Biochemist: What is the starting design, and how does it sit? The target is a PTS EIIB type-2 domain-containing protein from the Terrabacteria group, or possibly one domain of it.

Target: MTSIHGGSIRKVVVACDAGMGSSVMLASQLRRELRGAPVIVEHHSIATIPDDADVVLCQLGLAGRARAGAPGSVVVGFRMFLGDPAVARVVAAVKQGGVVFGTPGS

Starting minibinder: SNNGGGPLSEEKRREMMLFLTQLEGYVKKKIKAAKSKKKKKKIKKLLKLVKETKKALKNGKIDEFRKKQKKLIKMWIKVLVFDD

Computed backbone of the complex, before any changes:
């Protein structure tokens, strides 16, 4: 998937390569920011992304593996774990109904 | 049971150091923006834990690092996610 409308997003997955706790922290922040929206936020490894993930958030270096493991999801890569504009755009789209574009492949 | 009981690769150490450095900067900004002395004091305790976690990782004290990382996640959630 290359894009999704924010009103269609039901599940956001934060995906990481290792259990460093960073995905738990980002997922917790997103749950707070999306409180009141009909969106579930989960954290998973790249290898275990659920089939029903609408948006997958991961570090840019993992985006290729996330696309391969989650071809039905819109994959959004971030550089900064906290305060990244790409993550903020996903939150805004859920809240305001904008379109989320996947991070371009290399 | 410790899922990360094996040694950390150089690449994983680098990723963890980058994350903790970003977190340190973020927490410093939150201290400056905090509007109450009570909240500011809580965020300062969180900053101390971030710095201790970085030190443990830098010094190769992996068991200490993992213990502090678990505590850091809990404190992050309590101080910056729920205590608004």
């Amino acid at each position: 998937m290359t894009s999704i409308h924010g009103g269609s997003i039901r599940k956001v997955v934060v995906a990481c390569d290792a259990g460093m706790g960073s995905s738990v922290m980002l997922a917790s922040q997103l749950r707070r920011e999306l409180r009141g929206a009909p969106v579930i936020v989960e954290h998973h490894s790249i290898a275990t992304i659920p089939d029903d993930a609408d948006v997958v958030l991961c570090q840019l270096g993992l985006a290729g593996r996330a696309r391969a493991g989650a071809p039905g999801s819109v994959v959004v890569g971030f550089r900064m774990f906290l305060g990244d504009p790409a993550v903020a755009r996903v939150v805004a789209a859920v809240k305001q109904g904008g379109v989320v574009f996947g991070t371009p492949g290399s | 049971s410790n899922n990360g009981g094996g040694p950390l690769s150089e690449e994983k150490r680098r990723e963890m150091m980058l994350f903790l450095t970003q977190l340190e900067g973020y927490v410093k900004k939150k201290i400056k923006a905090a509007k109450s002395k009570k909240k500011k004091k809580k965020i300062k305790k969180l900053l101390k834990l971030v710095k201790e976690t970085k030190k443990a990782l830098k010094n190769g004290k992996i068991d200490e690092f993992r213990k502090k990382q678990k505590k850091l996640i809990k404190m992050w959630i309590k101080v910056l996610v729920f205590d608004d």

Structural biologist: Every structure here is modeled, and every verdict on binding is a prediction from that model, not a measurement. The binder's helices 1 and 3 cover a largely hydrophobic patch. From helix 1, Met16 meets target Met20, while Phe19, Gln22, Leu23 and Tyr26 together cover target Ser22, Met25 and the loop from Met80 to Leu82. From helix 3, Ile73, Trp76, Ile77 and Val81 follow the target from Gly21 to Arg32. Salt bridges join binder Lys12 to target Asp17, and binder Asp84 to target Arg32.

Biochemist: What do Phe19→Tyr and Gln22→Val do together in the binder?

Structural biologist: Predicted binding is about unchanged. Tyr19 trades target Ser22, Met25 and Phe81 for Met20 and Met80. Val22 still touches target Met80 but cannot keep glutamine's hydrogen bond to the Phe81 backbone. Binder Gln69 gains a bond to the target Gly19 backbone, so gains may offset losses.

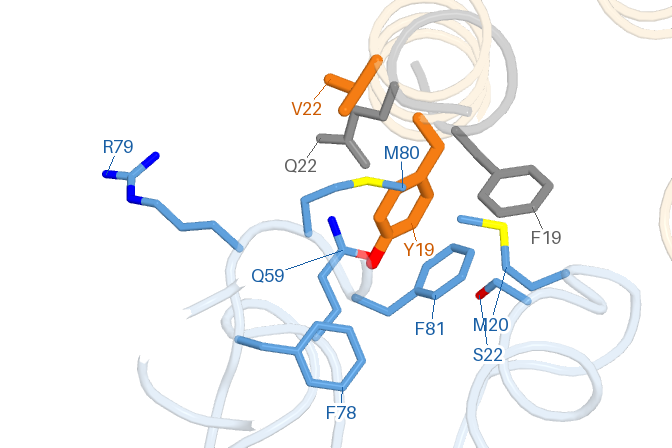
Phe19→Tyr and Gln22→Val near target Met20, Ser22, Met80 and Phe81, with old side chains gray, new ones orange and target residues blue. In every panel, a dashed line is a polar contact in that particular model; only those that persist from model to model count as bonds in the text.

Biochemist: And Trp76→His?

Structural biologist: It is level with the starting design by the score. Tryptophan lies against target Met25 and Leu82, but the histidine variant cannot be placed reliably, so its contacts are unknown.

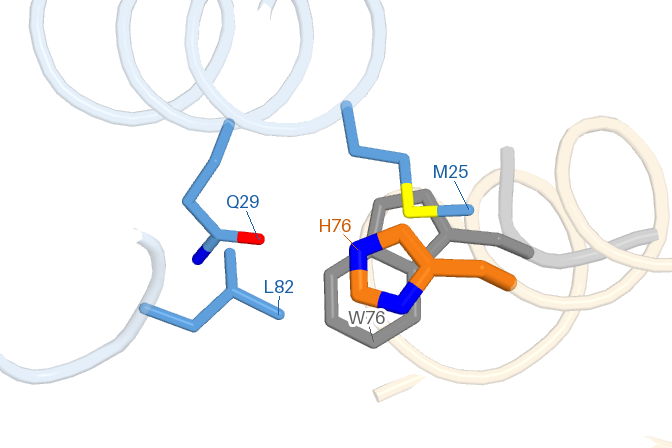
Trp76→His beside target Met25, Gln29 and Leu82.

Biochemist: How about Phe19→Glu with Gln22→Asn?

Structural biologist: The pair is computed to be neutral. Glu19 loses target Met25 but hydrogen-bonds to Ser22 and the Met20 backbone, while the shorter Asn22 only grazes the target loop. Binder Leu20 and Phe65 now reach target Met20, and Gln69 again bonds to the target Gly19 backbone, perhaps compensating.

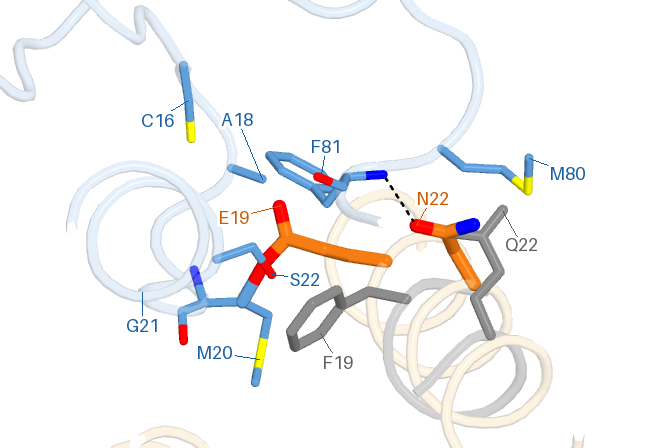
Phe19→Glu and Gln22→Asn near target Met20, Ser22, Met80 and Phe81.

Biochemist: Does Gln69→Asn matter?

Structural biologist: It makes no real difference by the score. Both amides, on helix 3, merely brush target Met20 and Gly21, so there seems little to lose.

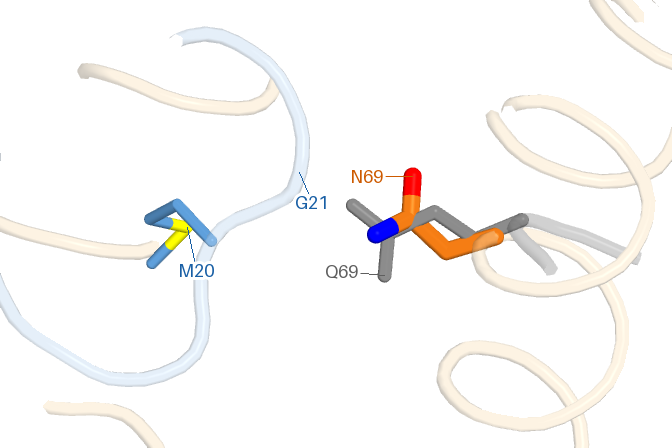
Gln69→Asn beside target Met20 and Gly21.

Biochemist: What of Ile73→Leu with Trp76→Lys?

Structural biologist: That is a poorer predicted binder. The original residues both touch target Met25, and the variant has no dependable pose. A charge beside that nonpolar side chain could be costly, but either substitution may be responsible.

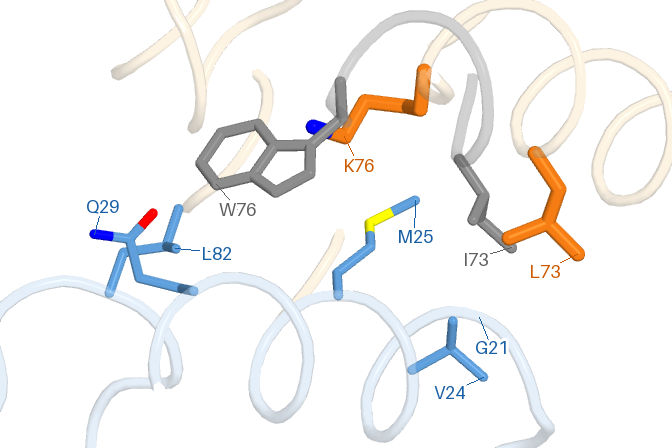
Ile73→Leu and Trp76→Lys near target Gly21, Met25 and Leu82.

Biochemist: And Gln69→Tyr with Phe82→Trp?

Structural biologist: Predicted binding holds steady. Tyr69 rests on target Met20 and Gly21 and hydrogen-bonds to the backbone of Met20 and Ser22. Binder Trp82 loses phenylalanine's glancing contact with target Arg32. Added contacts need not improve the prediction.

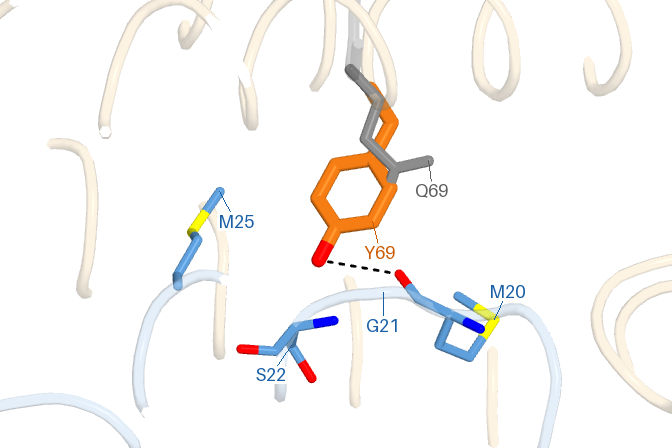
Gln69→Tyr beside target Met20, Gly21 and Ser22.

Biochemist: What happens with Tyr26→Trp and Val81→Ile?

Structural biologist: The variant is comparable by the score, so the starting design remains the incumbent. Tyr26 normally meets target Leu82, and Val81 meets target Ser28 and Arg32. How the larger replacements sit is uncertain.

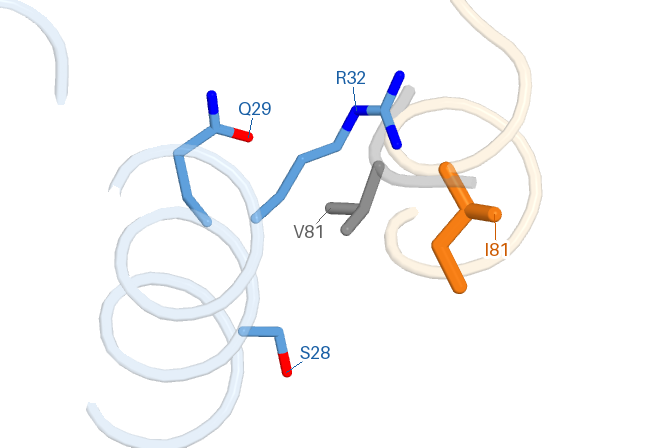
Val81→Ile near target Ser28, Gln29 and Arg32, with the variant laid onto the earlier design's pose.

Biochemist: What about Trp76→Phe?

Structural biologist: It is predicted to boost binding, and this variant becomes the incumbent. Phe76 keeps target Met25 and Leu82 and adds Gln29. I infer that a compact, wholly nonpolar ring suits this spot better than the bulkier indole.

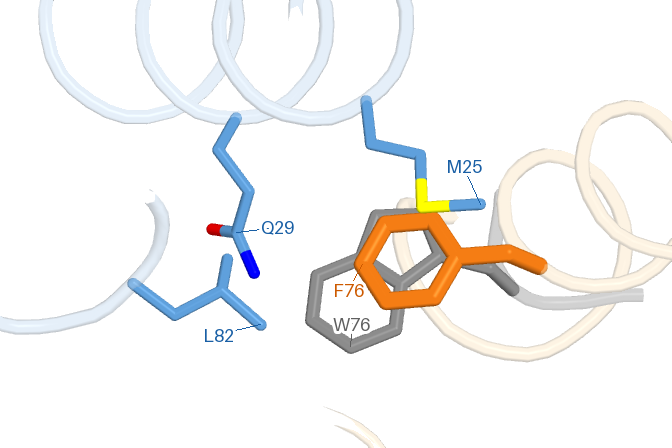
Trp76→Phe beside target Met25, Gln29 and Leu82.

Biochemist: On that background, Met16→Gly?

Structural biologist: Predicted binding is much the same, and the substitution is not kept. Removing the side chain leaves only a faint touch on target Met20, suggesting that this contact contributes little.

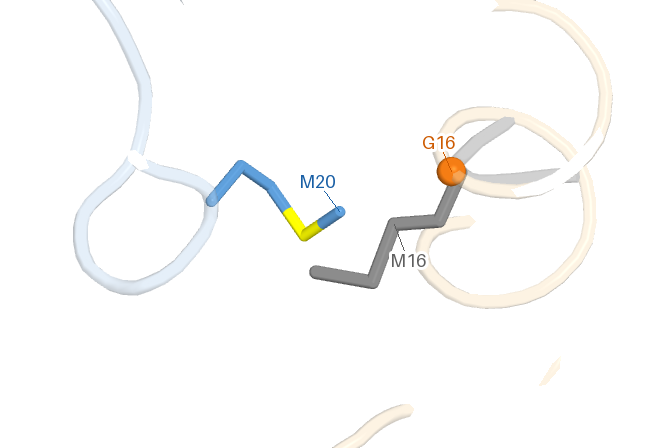
Met16→Gly beside target Met20.

Biochemist: And Phe19→Met?

Structural biologist: This is a far better predicted binder, and the new incumbent. Met19 keeps target Ser22 and Phe81 but gives up Met25, and binder Phe76 loses target Gln29. Meanwhile, binder Gln22 and Leu23 both settle against target Phe81. Replacing a rigid ring with a flexible, nonpolar chain may let helix 1 fit more closely there.

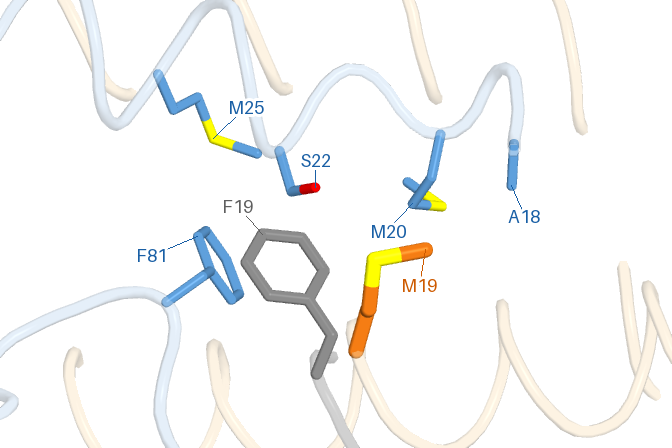
Phe19→Met near target Ser22, Met25 and Phe81.

Biochemist: With Met19 in place, what does Phe76→Trp do?

Structural biologist: Predicted binding is much weaker. Phenylalanine's fit against target Met25 and Leu82 gives way to an unreliable pose. The penalty exceeds the earlier gain from the opposite substitution, so the Met19 interface may be less tolerant of bulk here.

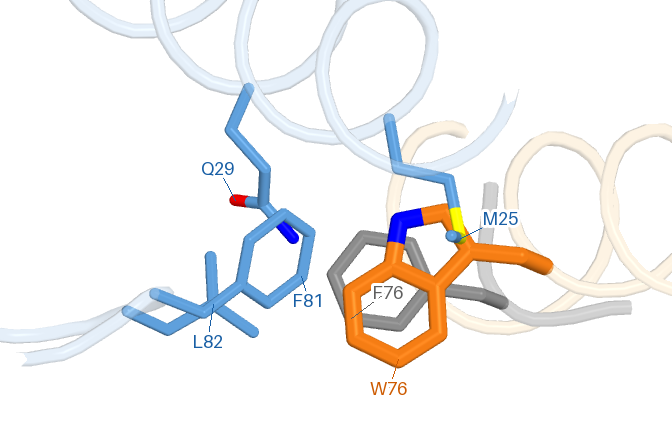
Phe76→Trp near target Met25, Gln29, Phe81 and Leu82.

Biochemist: And Phe76→Gly?

Structural biologist: It is computed to be highly unfavorable. Glycine loses target Leu82 and scarcely reaches Met25. Binder Gln22 also loses target Met80, though Met19 picks up target Gln59. Removing the ring probably leaves a gap, and glycine may also loosen the helix.

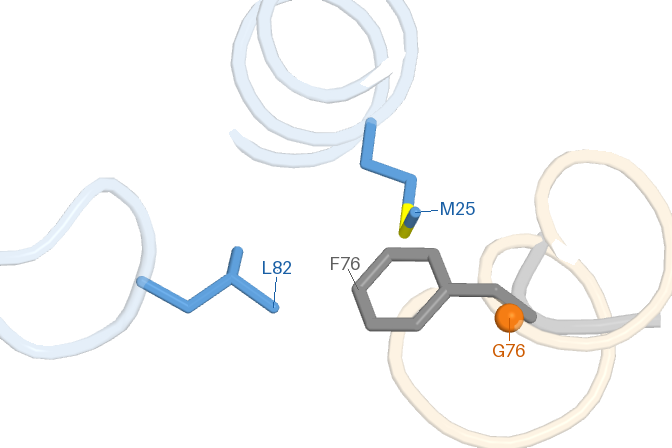
Phe76→Gly beside target Met25 and Leu82.

Biochemist: How does Phe65→Val with Phe76→Tyr fare?

Structural biologist: It is inferior by the score. Neither residue at binder position 65 makes lasting contact with the target. Tyr76 retains target Met25 and Leu82 and adds a hydrogen bond to Gln29, so lost contacts do not explain the decline.

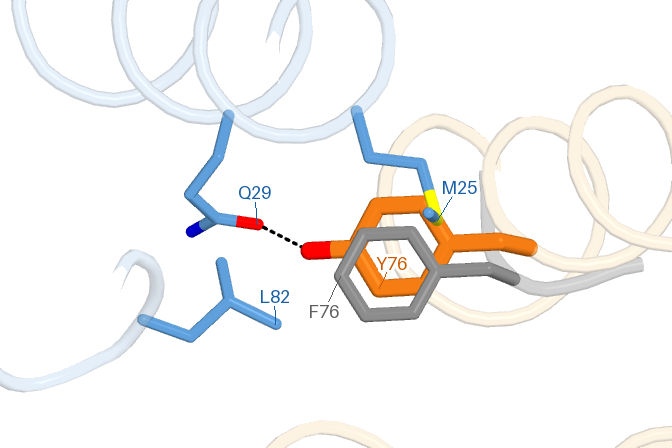
Phe76→Tyr beside target Met25, Gln29 and Leu82.

Biochemist: What if Phe76→Tyr comes with Asp84→Glu?

Structural biologist: That pair is predicted to diminish binding. Tyr76 makes the same contacts, and Glu84 forms a salt bridge with target Arg32, which the incumbent's Asp84 hardly reaches. Tyrosine is the common suspect, perhaps because its hydroxyl must shed water, but neither variant isolates it.

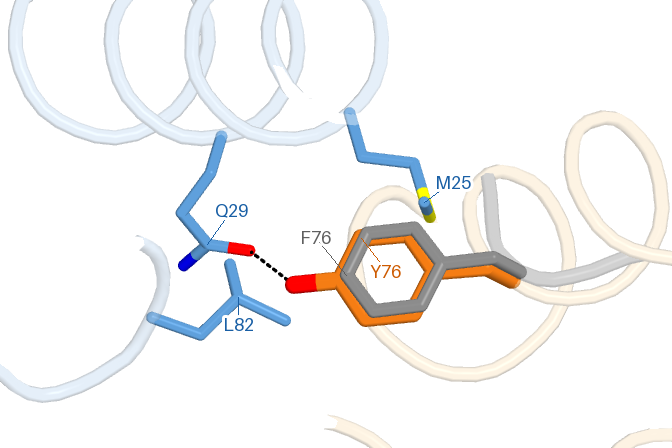
Phe76→Tyr near target Met25, Gln29 and Leu82.

Biochemist: What does Ile73→His do?

Structural biologist: The variant is far inferior by the score. Isoleucine nestles against target Gly21, Val24 and Met25, whereas histidine yields no trustworthy pose. A polar ring probably fits poorly against that nonpolar surface.

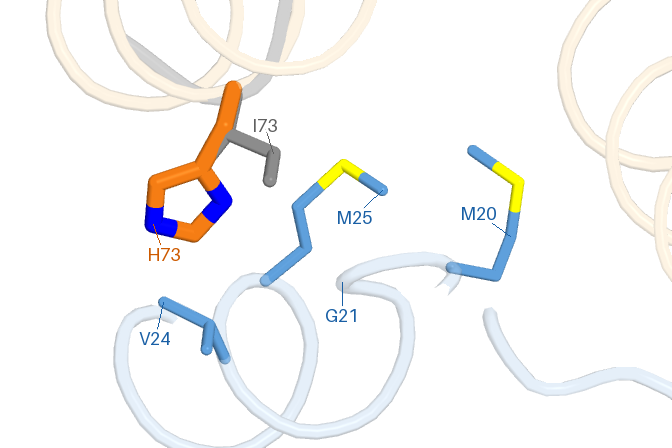
Ile73→His near target Gly21, Val24 and Met25, with the variant laid onto the earlier design's pose.

Biochemist: And Glu11→Lys with Gln69→Leu?

Structural biologist: Predicted binding is stronger, and both join the incumbent. Binder position 11, on helix 1, has no consistent target contact before or after, and Leu69 has none where glutamine skimmed target Gly19 and Gly21. The contacts do not explain the gain, and neither substitution can be credited alone.

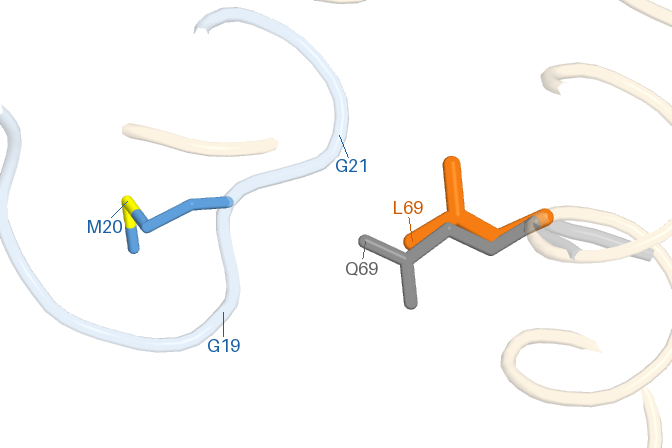
Gln69→Leu near target Gly19, Met20 and Gly21.

Biochemist: What about Gln22→Thr?

Structural biologist: That is computed to be unfavorable. In the incumbent, Gln22 hydrogen-bonds to the target Arg79 backbone and lies against Met80 and Phe81. Threonine keeps only Phe81, probably for lack of reach. Valine and asparagine were tolerated earlier, but alongside substitutions at binder position 19 and before Met19 arrived.

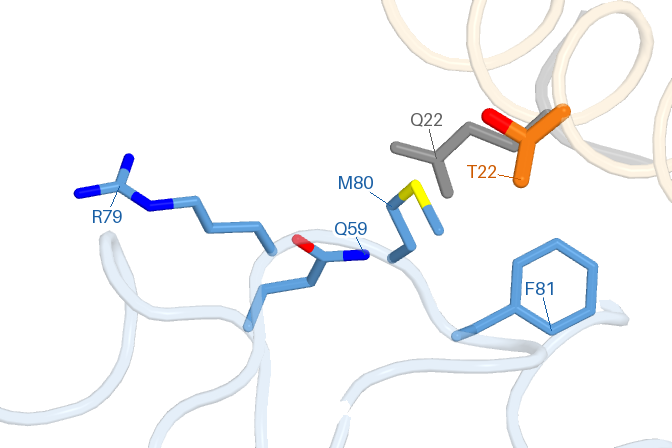
Gln22→Thr near target Arg79, Met80 and Phe81.

Biochemist: And Ile73→Val with Phe82→Ile?

Structural biologist: This variant is superior by the score and becomes the incumbent. The smaller Val73 keeps target Gly21, Val24 and Met25. Binder Ile82 loses the marginal contact with target Arg32, and binder Val81 loses its backbone hydrogen bond to that arginine. Less bulk might ease the fit, but the contacts do not show why it improves or which substitution matters.

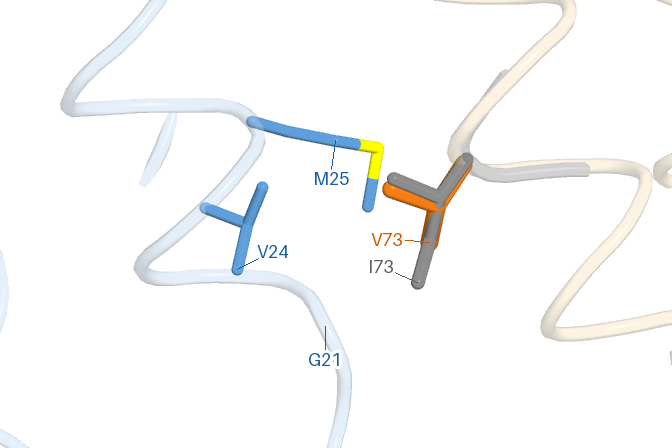
Ile73→Val beside target Gly21, Val24 and Met25.

Biochemist: What does Val81→Ile do alone?

Structural biologist: Predicted binding is essentially unchanged, so valine stays. Ile81 keeps target Ser28 and Arg32, adds Gln29 and restores the backbone hydrogen bond to Arg32, with no apparent benefit.

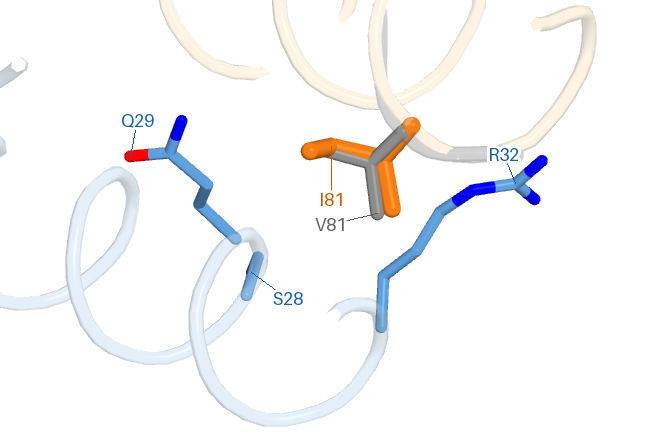
Val81→Ile beside target Ser28, Gln29 and Arg32.

Biochemist: Which design is best overall?

Structural biologist: The one carrying Glu11→Lys, Phe19→Met, Gln69→Leu, Ile73→Val, Trp76→Phe and Phe82→Ile. It is a far better predicted binder than the start, with a confidently modeled interface. In this model, Leu69 does reach target Met20, and binder Tyr26 hydrogen-bonds to target Gln29.

Final minibinder: SNNGGGPLSEKKRREMMLMLTQLEGYVKKKIKAAKSKKKKKKIKKLLKLVKETKKALKNGKIDEFRKKLKKLVKMFIKVLVIDD

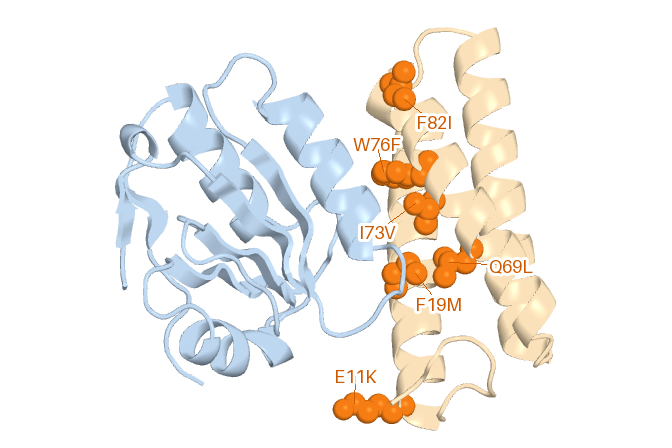
The whole final complex, with the target pale blue, the binder pale orange and side chains that differ from the start as orange spheres.

Biochemist: So what does this target want from a binder?

Structural biologist: The predictions favor well-fitted nonpolar side chains around target Met25, Phe81 and Leu82. On binder helix 1, that means flexible methionine at 19, with Leu23 alongside, plus glutamine at 22 to reach the target loop's backbone. On helix 3, they favor phenylalanine at 76 and a small branched residue at 73, against target Gly21, Val24 and Met25. Binder Tyr26, Ile77 and Val81 complete the surface, while positions 16 and 81 tolerate the single substitutions tried.

They argue against histidine at binder position 73, threonine at 22, and tryptophan, glycine or probably tyrosine at 76. Extra hydrogen bonds and salt bridges bring no reliable predicted gain, so the fit of the hydrophobic center appears to matter most.